Nanobody design against an FMN-binding domain-containing protein

A leucine on a target strand sits at the centre of this site, offering a binder both a hydrophobic side chain and backbone hydrogen bonds. The target is an FMN-binding domain-containing protein from a Bacteroidota bacterium. None of these binders has been made or assayed, and all structures and binding effects are computed predictions.

Target: MKKGVGIFVFCIISINCLAQYDMNFAPKQLTKEIKNTYQCEHAVLIRLNDSLVLDSLHERYYKIGHCQQHTGYVFIGRVKTCRAGVCSLPDKFSNEGYEYFDYFILFDSTATVRAVKIFNYEASHGHEITVKKWLNQFIGFDASYELVVGKNVDAISGATISVHSITYDISLRTSILKQYISGLFQTKQISNLYEQQ

Starting nanobody: QVQLQESGGGLVQAGGSLRLSCAASGRTSKLYRAGWFRQAPGKEREFVAAIRWKDGSTNYADSVKGRFTISRDNAKNTVYLQMNSLKPEDTAVYYCAANLTRGTILIFDYWGQGTQVTVSS

In silico complex, binder last:
């Protein structure tokens, strides 16, 4: 059933399960990490145009302004993970929740990754990606090369979906921001990037 | 879930005054701060002033201190920017912005479409 009315009715009936996990766009970890990374006590975050994302309910870019002459950017968003079997079963009428985690990326003024932090992990497997030492592998990524699990990103046994999901998302978000900063970004171009996943 | 509409922009001579208004609608009960930003042609958007909704405490950019005053009317869900002693460098599009989240870092998620202020020599 692809009619909007039918889908809307199911969403309303099961909305209690989904609505209880509203996206937190201001986790205290974000404030702490901005201060540590940029040594910035008076940062102002300015939301960038939603054309940079497909799901503005769970994804946002910010520009960091007024940060002791530093300029930088933030991505904060939700990454859906899939349980084995659930993602391969196209049950359109089952109202099963997806597992996910919420994280942010801090970028410098050139869209080079300066920090990655997961602040909410709502999946049954893959907690190993929340470890700072593992996430620090992404520091310095600037979309000038490909991130490849098993080569330049450590694989983690028992966390395959989460490792690949965050690696792909970091690569995507960095690439989009790089294009935005360089003036090459267009709404049509972002749609092509999302389609190639 | 908050919509913002600026008004009061226009052309003014250097040394003159202008008052901007920003009407907020939607779920305004969650407003924590409102603020003004500006963007001159070819420049980045910069902070001008902010006011905390509950107690009216204010913050100003150094470039406007003593000349600009931010205020609000909680009953009308409206924020104002009184701009005095205007200079040509104050020429910009002025944006109203809303912050709905507590914290020491100011996060402005909701924006108006902007109103042009032009200060002639």
């Amino acid at each position: 059933m692809k009619k909007g009315v039918g889908i809307f009715v199911f969403c309303i009936i099961s909305i209690n399960c989904l609505a209880q996990y509203d996206m937190n766009f201001a986790p205290k970890q974000l404030t702490k990490e901005i201060k540590n990374t940029y040594q910035c006590e008076h940062a102002v975050l300015i939301r960038l145009n939603d054309s940079l994302v497909l799901d503005s309910l769970h994804e946002r870019y910010y520009k960091i302004g007024h940060c002791q002459q530093h300029t930088g950017y933030v991505f904060i968003g939700r990454v859906k993970t899939c349980r084995a079997g659930v993602c391969s079963l196209p049950d359109k009428f089952s109202n099963e929740g997806y597992e996910y985690f919420d994280y942010f990326i801090l970028f410098d003024s050139t869209a080079t990754v300066r920090a990655v932090k997961i602040f909410n992990y709502e999946a049954s497997h893959g907690h190993e990606i929340t470890v700072k030492k593992w996430l620090n592998q992404f520091i310095g990524f600037d979309a000038s090369y490909e991130l490849v699990v098993g080569k330049n990103v450590d694989a983690i046994s028992g966390a395959t979906i989460s490792v690949h999901s965050i690696t792909y998302d970091i690569s995507l978000r960095t690439s989009i921001l790089k294009q935005y900063i360089s003036g090459l970004f267009q709404t049509k171009q972002i749609s092509n990037l999302y389609e190639q996943q | 879930q908050v919509q913002l509409q600026e008004s009061g922009g226009g052309l003014v001579q250097a040394g003159g005054s202008l008052r901007l208004s920003c009407a907020a609608s939607g779920r305004t009960s969650k407003l924590y701060r409102a603020g003004w930003f500006r963007q001159a042609p070819g420049k980045e958007r910069e902070f001008v002033a902010a006011i905390r909704w509950k107690d009216g405490s204010t913050n100003y950019a150094d470039s406007v201190k003593g000349r600009f005053t931010i205020s609000r009317d909680n009953a009308k869900n409206t924020v104002y920017l009184q701009m005095n002693s205007l200079k040509p460098e104050d020429t910009a599009v002025y944006y109203c912005a809303a912050n709905l989240t507590r914290g020491t870092i100011l996060i402005f998620d909701y924006w108006g479409q902007g109103t042009q202020v032009t200060v002639s020599s």

Numbering is sequential along each chain, with no antibody scheme, and edits are always to the binder. The central leucine is target L45. The binder's CDR3 runs alongside its strand, with L106 and F108 making backbone hydrogen bonds, while framework F37 and W111 rest against target I46. Each mutant is built on the best design so far and compared with it.

The first mutant is Y32T+I105V. Binder Y32, in CDR1, has no lasting target contact, while I105, in CDR3, lies against target T31, I34, A43 and L45. This mutant is predicted to bind far more loosely and is dropped. It has no reliable pose. Valine may be too short for that patch, but the two edits cannot be separated.

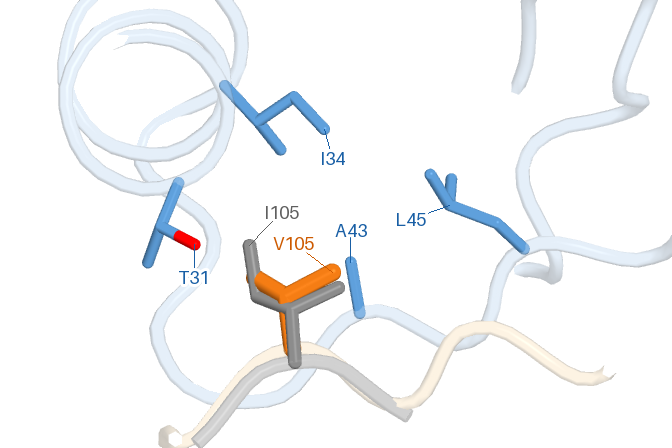
I105V beside target T31, I34, A43 and L45, with the old side chain gray, the new one orange and target residues blue. The close-ups each come from a single predicted structure, whose polar contacts are dashed; only those that persist from model to model count as bonds in the text.

Next is I105P+L106I+D109P+Y110R, all in CDR3. Besides the I105 patch, this involves binder L106, which pairs with the backbone of target A43 and L45, D109, which forms a salt bridge with target R60, and Y110, which grazes R60. With these edits, the binder is expected to hold the target much less well, and they are discarded. No dependable complex emerges. Prolines lack a backbone NH and may distort the strand pairing, and the acid is lost too.

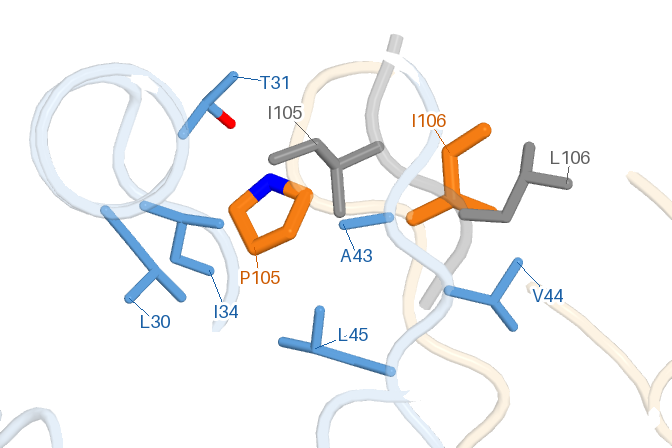
I105P+L106I overlaid on the earlier pose, near target T31, I34, A43, V44 and L45.

I105L alone swaps the isoleucine touching target T31, I34, A43 and L45 for its isomer. Once it is in the sequence, predicted affinity is about the same, so the starting design stays. Leucine touches target T31 and L45, apparently enough to do the same hydrophobic job.

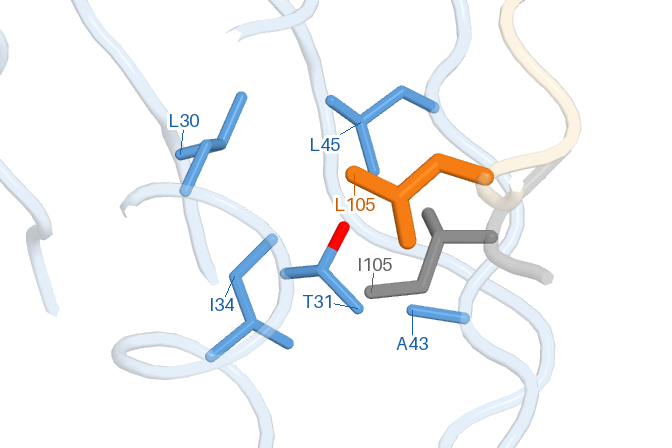
I105L among target L30, T31, I34, A43 and L45.

D109T replaces the aspartate that pairs with target R60, hydrogen bonds to Y62 and leans on R47. In the model, this binder attaches far more loosely, and the edit is rejected. Its placement becomes uncertain. A neutral threonine cannot make the salt bridge, which suggests that this arginine-rich corner needs a negative charge.

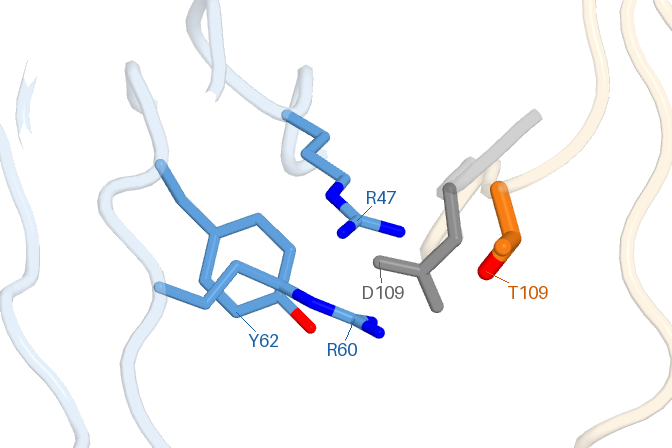
D109T facing target R47, R60 and Y62.

In T101S+L106I+I107P+F108L, the old T101 touches target A26, and I107 touches A26, L45 and Y62. Binder L106 and F108 flank target V44 and pair with its strand. The resulting variant is predicted to bind more loosely and is set aside. I106 keeps leucine's contacts, but P107 reaches only target Y62, L108 loses the backbone bond to target R47, and binder F37 leaves target V44 and I46. Thinner packing and shorter pairing probably outweigh the new contacts of binder T104 with target E41, H42 and A43.

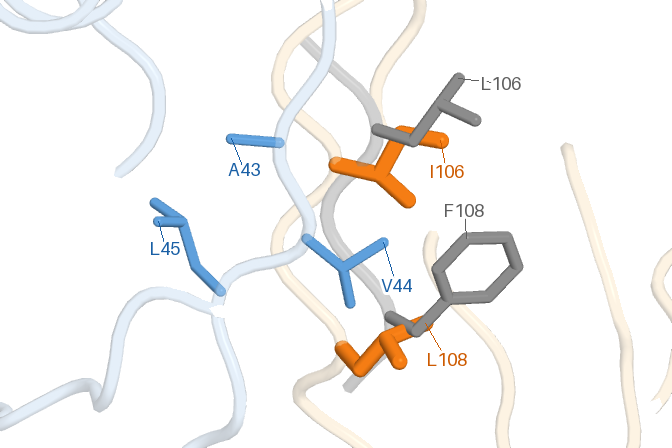
F108L+L106I along target A43, V44 and L45.

Y32N+I105L combines an edit at the non-contacting CDR1 tyrosine with one at the isoleucine on the target's T31 and L45 patch. Computed affinity is higher, and this becomes the best design so far. L105 reaches target L30 as well as all of isoleucine's partners, while N32 makes no lasting contact. Since I105L alone was neutral, Y32N seems to contribute indirectly, perhaps through loop shape.

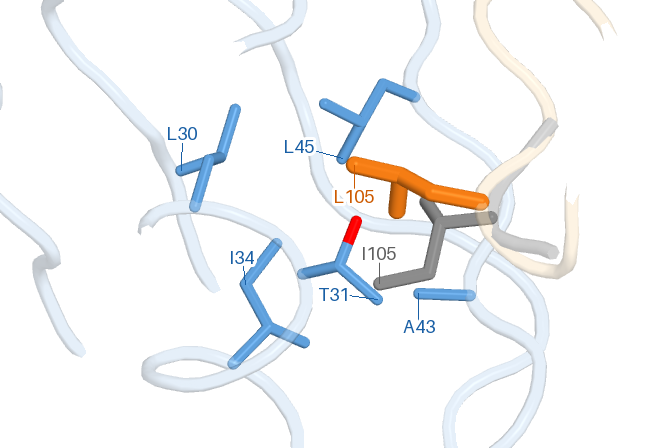
I105L with target L30, T31, I34, A43 and L45.

L105D puts an acid in place of the leucine lying against target L30, T31, I34, A43 and L45. This binder is expected to grip far more weakly, so leucine stays. The model cannot place it with confidence. Burying a charge against mostly nonpolar side chains is the likely cost.

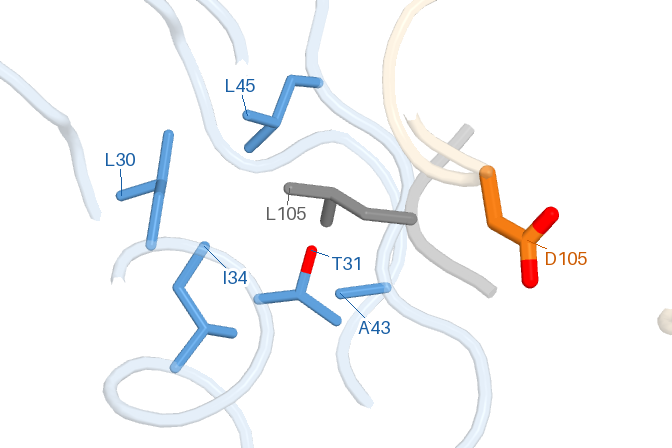
L105D near target L30, T31, I34, A43 and L45.

T104L+L105E+L106G+D109S alters binder T104, which only brushes target T31 and E41 to A43, along with the leucine on the hydrophobic patch, the strand-pairing L106 and the salt-bridging D109. With this set, modelled binding is much looser, and none of it is kept. There is no trustworthy pose. Charge at 105, a flexible glycine in the strand and loss of the acid at 109 could each contribute.

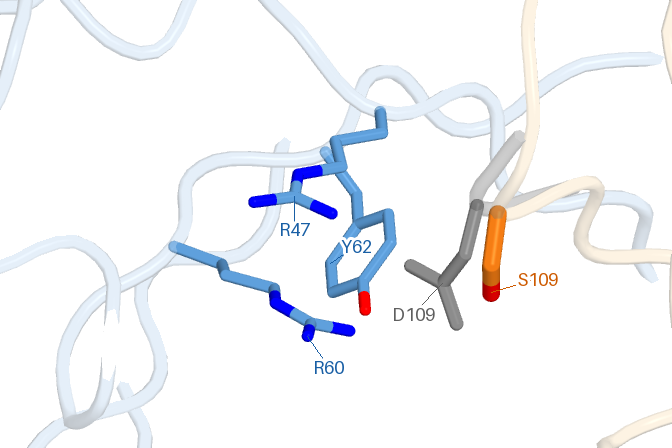
D109S overlaid on the earlier pose, by target R47, R60 and Y62.

L105W+I107A+F108M+D109N replaces the three binder side chains that cover target L45 and V44, plus the acid facing target R60. Predicted affinity falls steeply, and the mutant is dropped. No clear binding mode is found. Tryptophan may crowd the patch, alanine may leave a gap and asparagine lacks the charge, but none can be singled out.

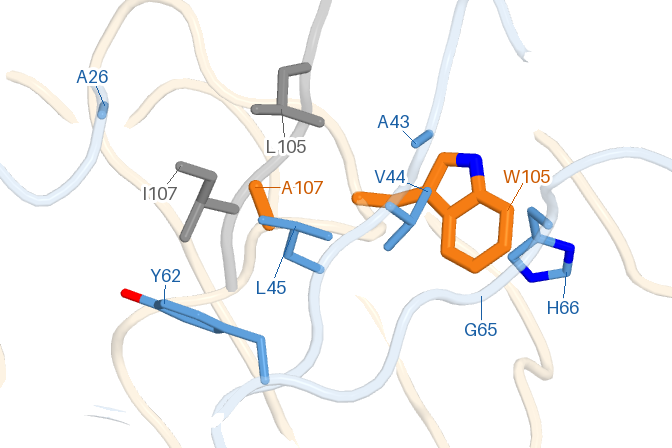
L105W+I107A overlaid on the earlier pose, with target A26, A43, V44, L45 and Y62.

L105E+D109K changes the leucine beside target L30 and L45 and the aspartate paired with target R60. The pair is predicted to loosen binding greatly and is not retained. The complex is left unresolved. Plausibly both edits clash chemically, with an acid on a nonpolar patch and a positive lysine facing arginines.

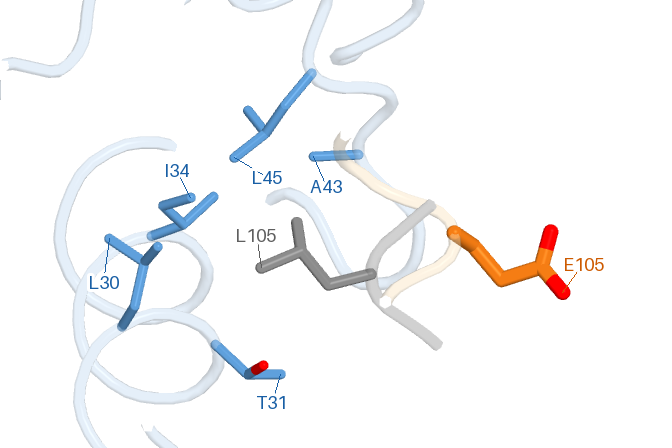
L105E overlaid on the earlier pose, among target L30, T31, I34, A43 and L45.

L105S+L106I edits that same leucine and its neighbour, which touches target V44 and pairs with the strand. This variant binds far less tightly in the model and is discarded. I106 preserves the old contacts, while S105 hydrogen bonds to target T31 and loses L30, I34, A43 and L45. One polar bond seems a poor trade for that hydrophobic cover.

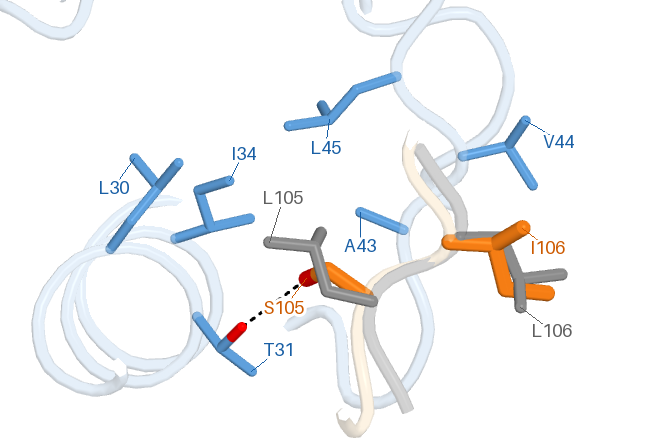
L105S+L106I beside target L30, T31, I34, A43, V44 and L45.

R33N+N99S+T101V+R102K changes one CDR1 and three CDR3 residues, none in lasting contact with the target in the best design so far. Once these are in, expected affinity is higher, and all four carry forward. V101 settles against target F25 and A26, K102 grazes A26, and binder F47 gains target V44, although a few contacts go, including the backbone bond from binder L106 to target A43. Valine's added hydrophobic contact is a plausible reason, though no mutant isolates it.

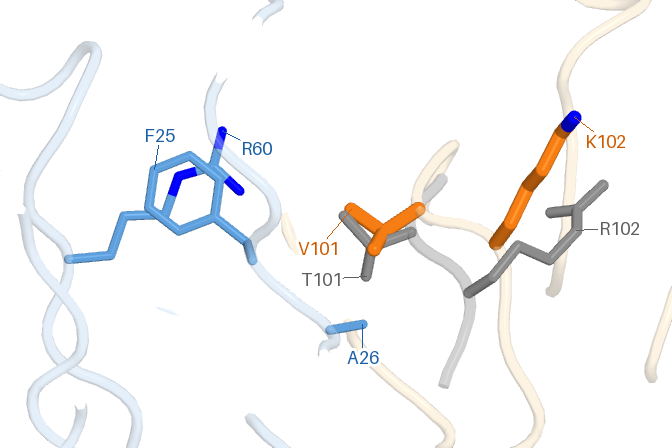
T101V+R102K near target F25, A26 and R60, with the old binder overlaid on the new pose.

I107F enlarges the side chain touching target A26, L45 and Y62. This binder is predicted to bind more tightly and becomes the best design so far. The ring keeps those partners and adds target F25, though binder L105 slips off target L30. The larger surface probably suits a hollow bordered by two aromatic residues.

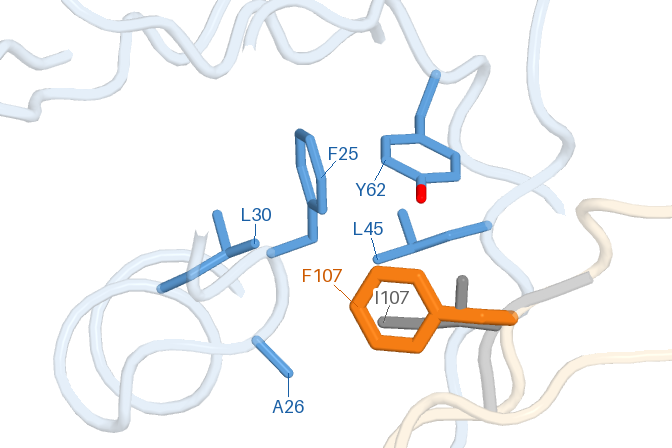
I107F with target F25, A26, L30, L45 and Y62.

F107I+D109E restores isoleucine where the ring touches target F25, A26, L45 and Y62, and lengthens the acid that bonds to target R60 and Y62. With both, the binder is computed to hold on more tightly, and both are kept. E109 gives up target Y62 but forms salt bridges with both R47 and R60. I107 touches only target L45 and Y62, while binder V101 picks up target F25 and binder L105 picks up A26 and L30. Because position 107 simply reverts, D109E is the sole difference from the design before I107F, so glutamate's longer reach likely explains the gain.

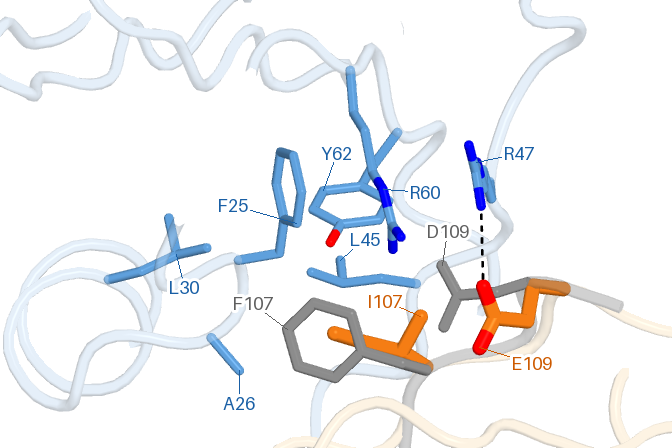
F107I+D109E with target F25, A26, L30, L45, R47, R60 and Y62.

L106N+F108W replaces the two strand-pairing residues whose side chains rest on target V44. Modelled affinity is much lower, and the edits are rejected. The backbone bonds survive, but neither new side chain covers target V44, and W108 lies on I46 instead. Binder F47, N59 and V101 also lose target H66, H42 and F25, respectively. Strand pairing seems insufficient without that packing.

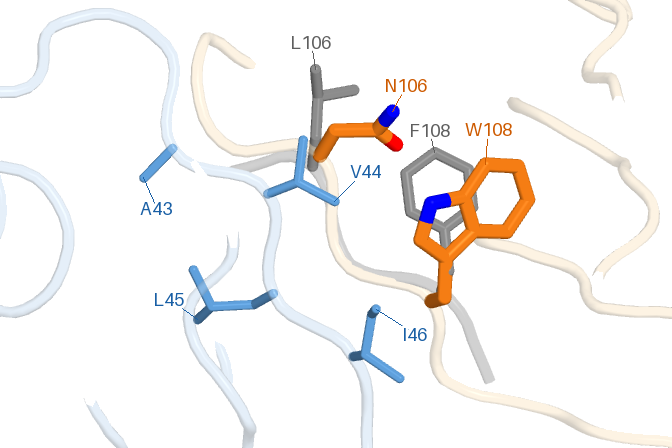
L106N+F108W along target A43, V44, L45 and I46.

I107L+F108L edits the isoleucine on target L45 and Y62 and the phenylalanine on target V44. This mutant is predicted to bind far more loosely and is dropped. No convincing pose remains. Both edits stay hydrophobic, so shape probably matters. F108L also appeared in an earlier weakened mutant, but is never tested alone.

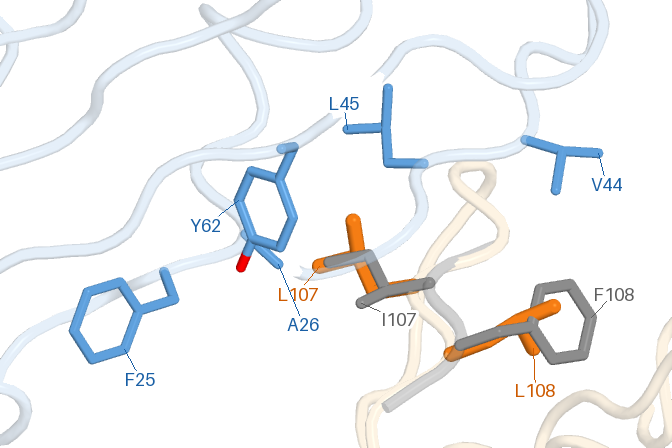
I107L+F108L near target F25, A26, V44, L45 and Y62.

The best design overall is the one reached with F107I+D109E. It differs from the start by Y32N+R33N+N99S+T101V+R102K+I105L+D109E and is predicted to bind far better, with a confidently modelled interface.

Final nanobody: QVQLQESGGGLVQAGGSLRLSCAASGRTSKLNNAGWFRQAPGKEREFVAAIRWKDGSTNYADSVKGRFTISRDNAKNTVYLQMNSLKPEDTAVYYCAASLVKGTLLIFEYWGQGTQVTVSS

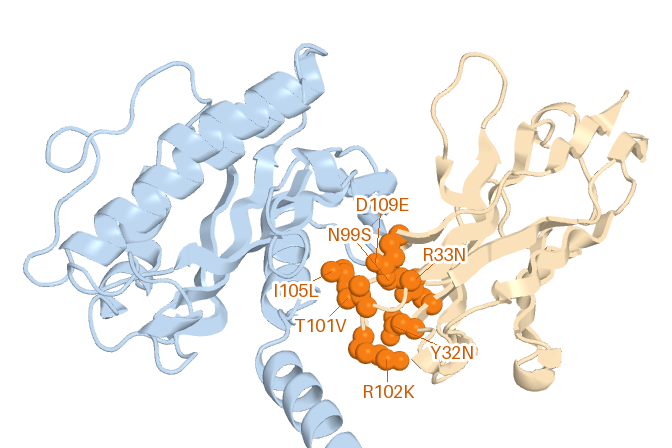
The final complex, with the target pale blue, the binder pale orange and side chains that differ from the start as orange spheres.

For this target, the predictions favor a CDR3 that pairs with the backbone of target L45 and R47 through binder positions 106 and 108, with leucine and phenylalanine there covering target V44. Binder position 105 wants a leucine-sized hydrophobic side chain near target L30 and L45, and 107 takes isoleucine or phenylalanine against target L45 and Y62. Position 109 wants an acid, preferably glutamate, which reaches both target R47 and R60. Binder V101 on target F25, and F37, F47 and W111 around target V44 and I46, complete the hydrophobic cover. The predictions disfavor polar or charged residues at 105 and loss of the acid at 109. Prolines along this stretch and replacements for F108 also look risky, though they appear only alongside other edits.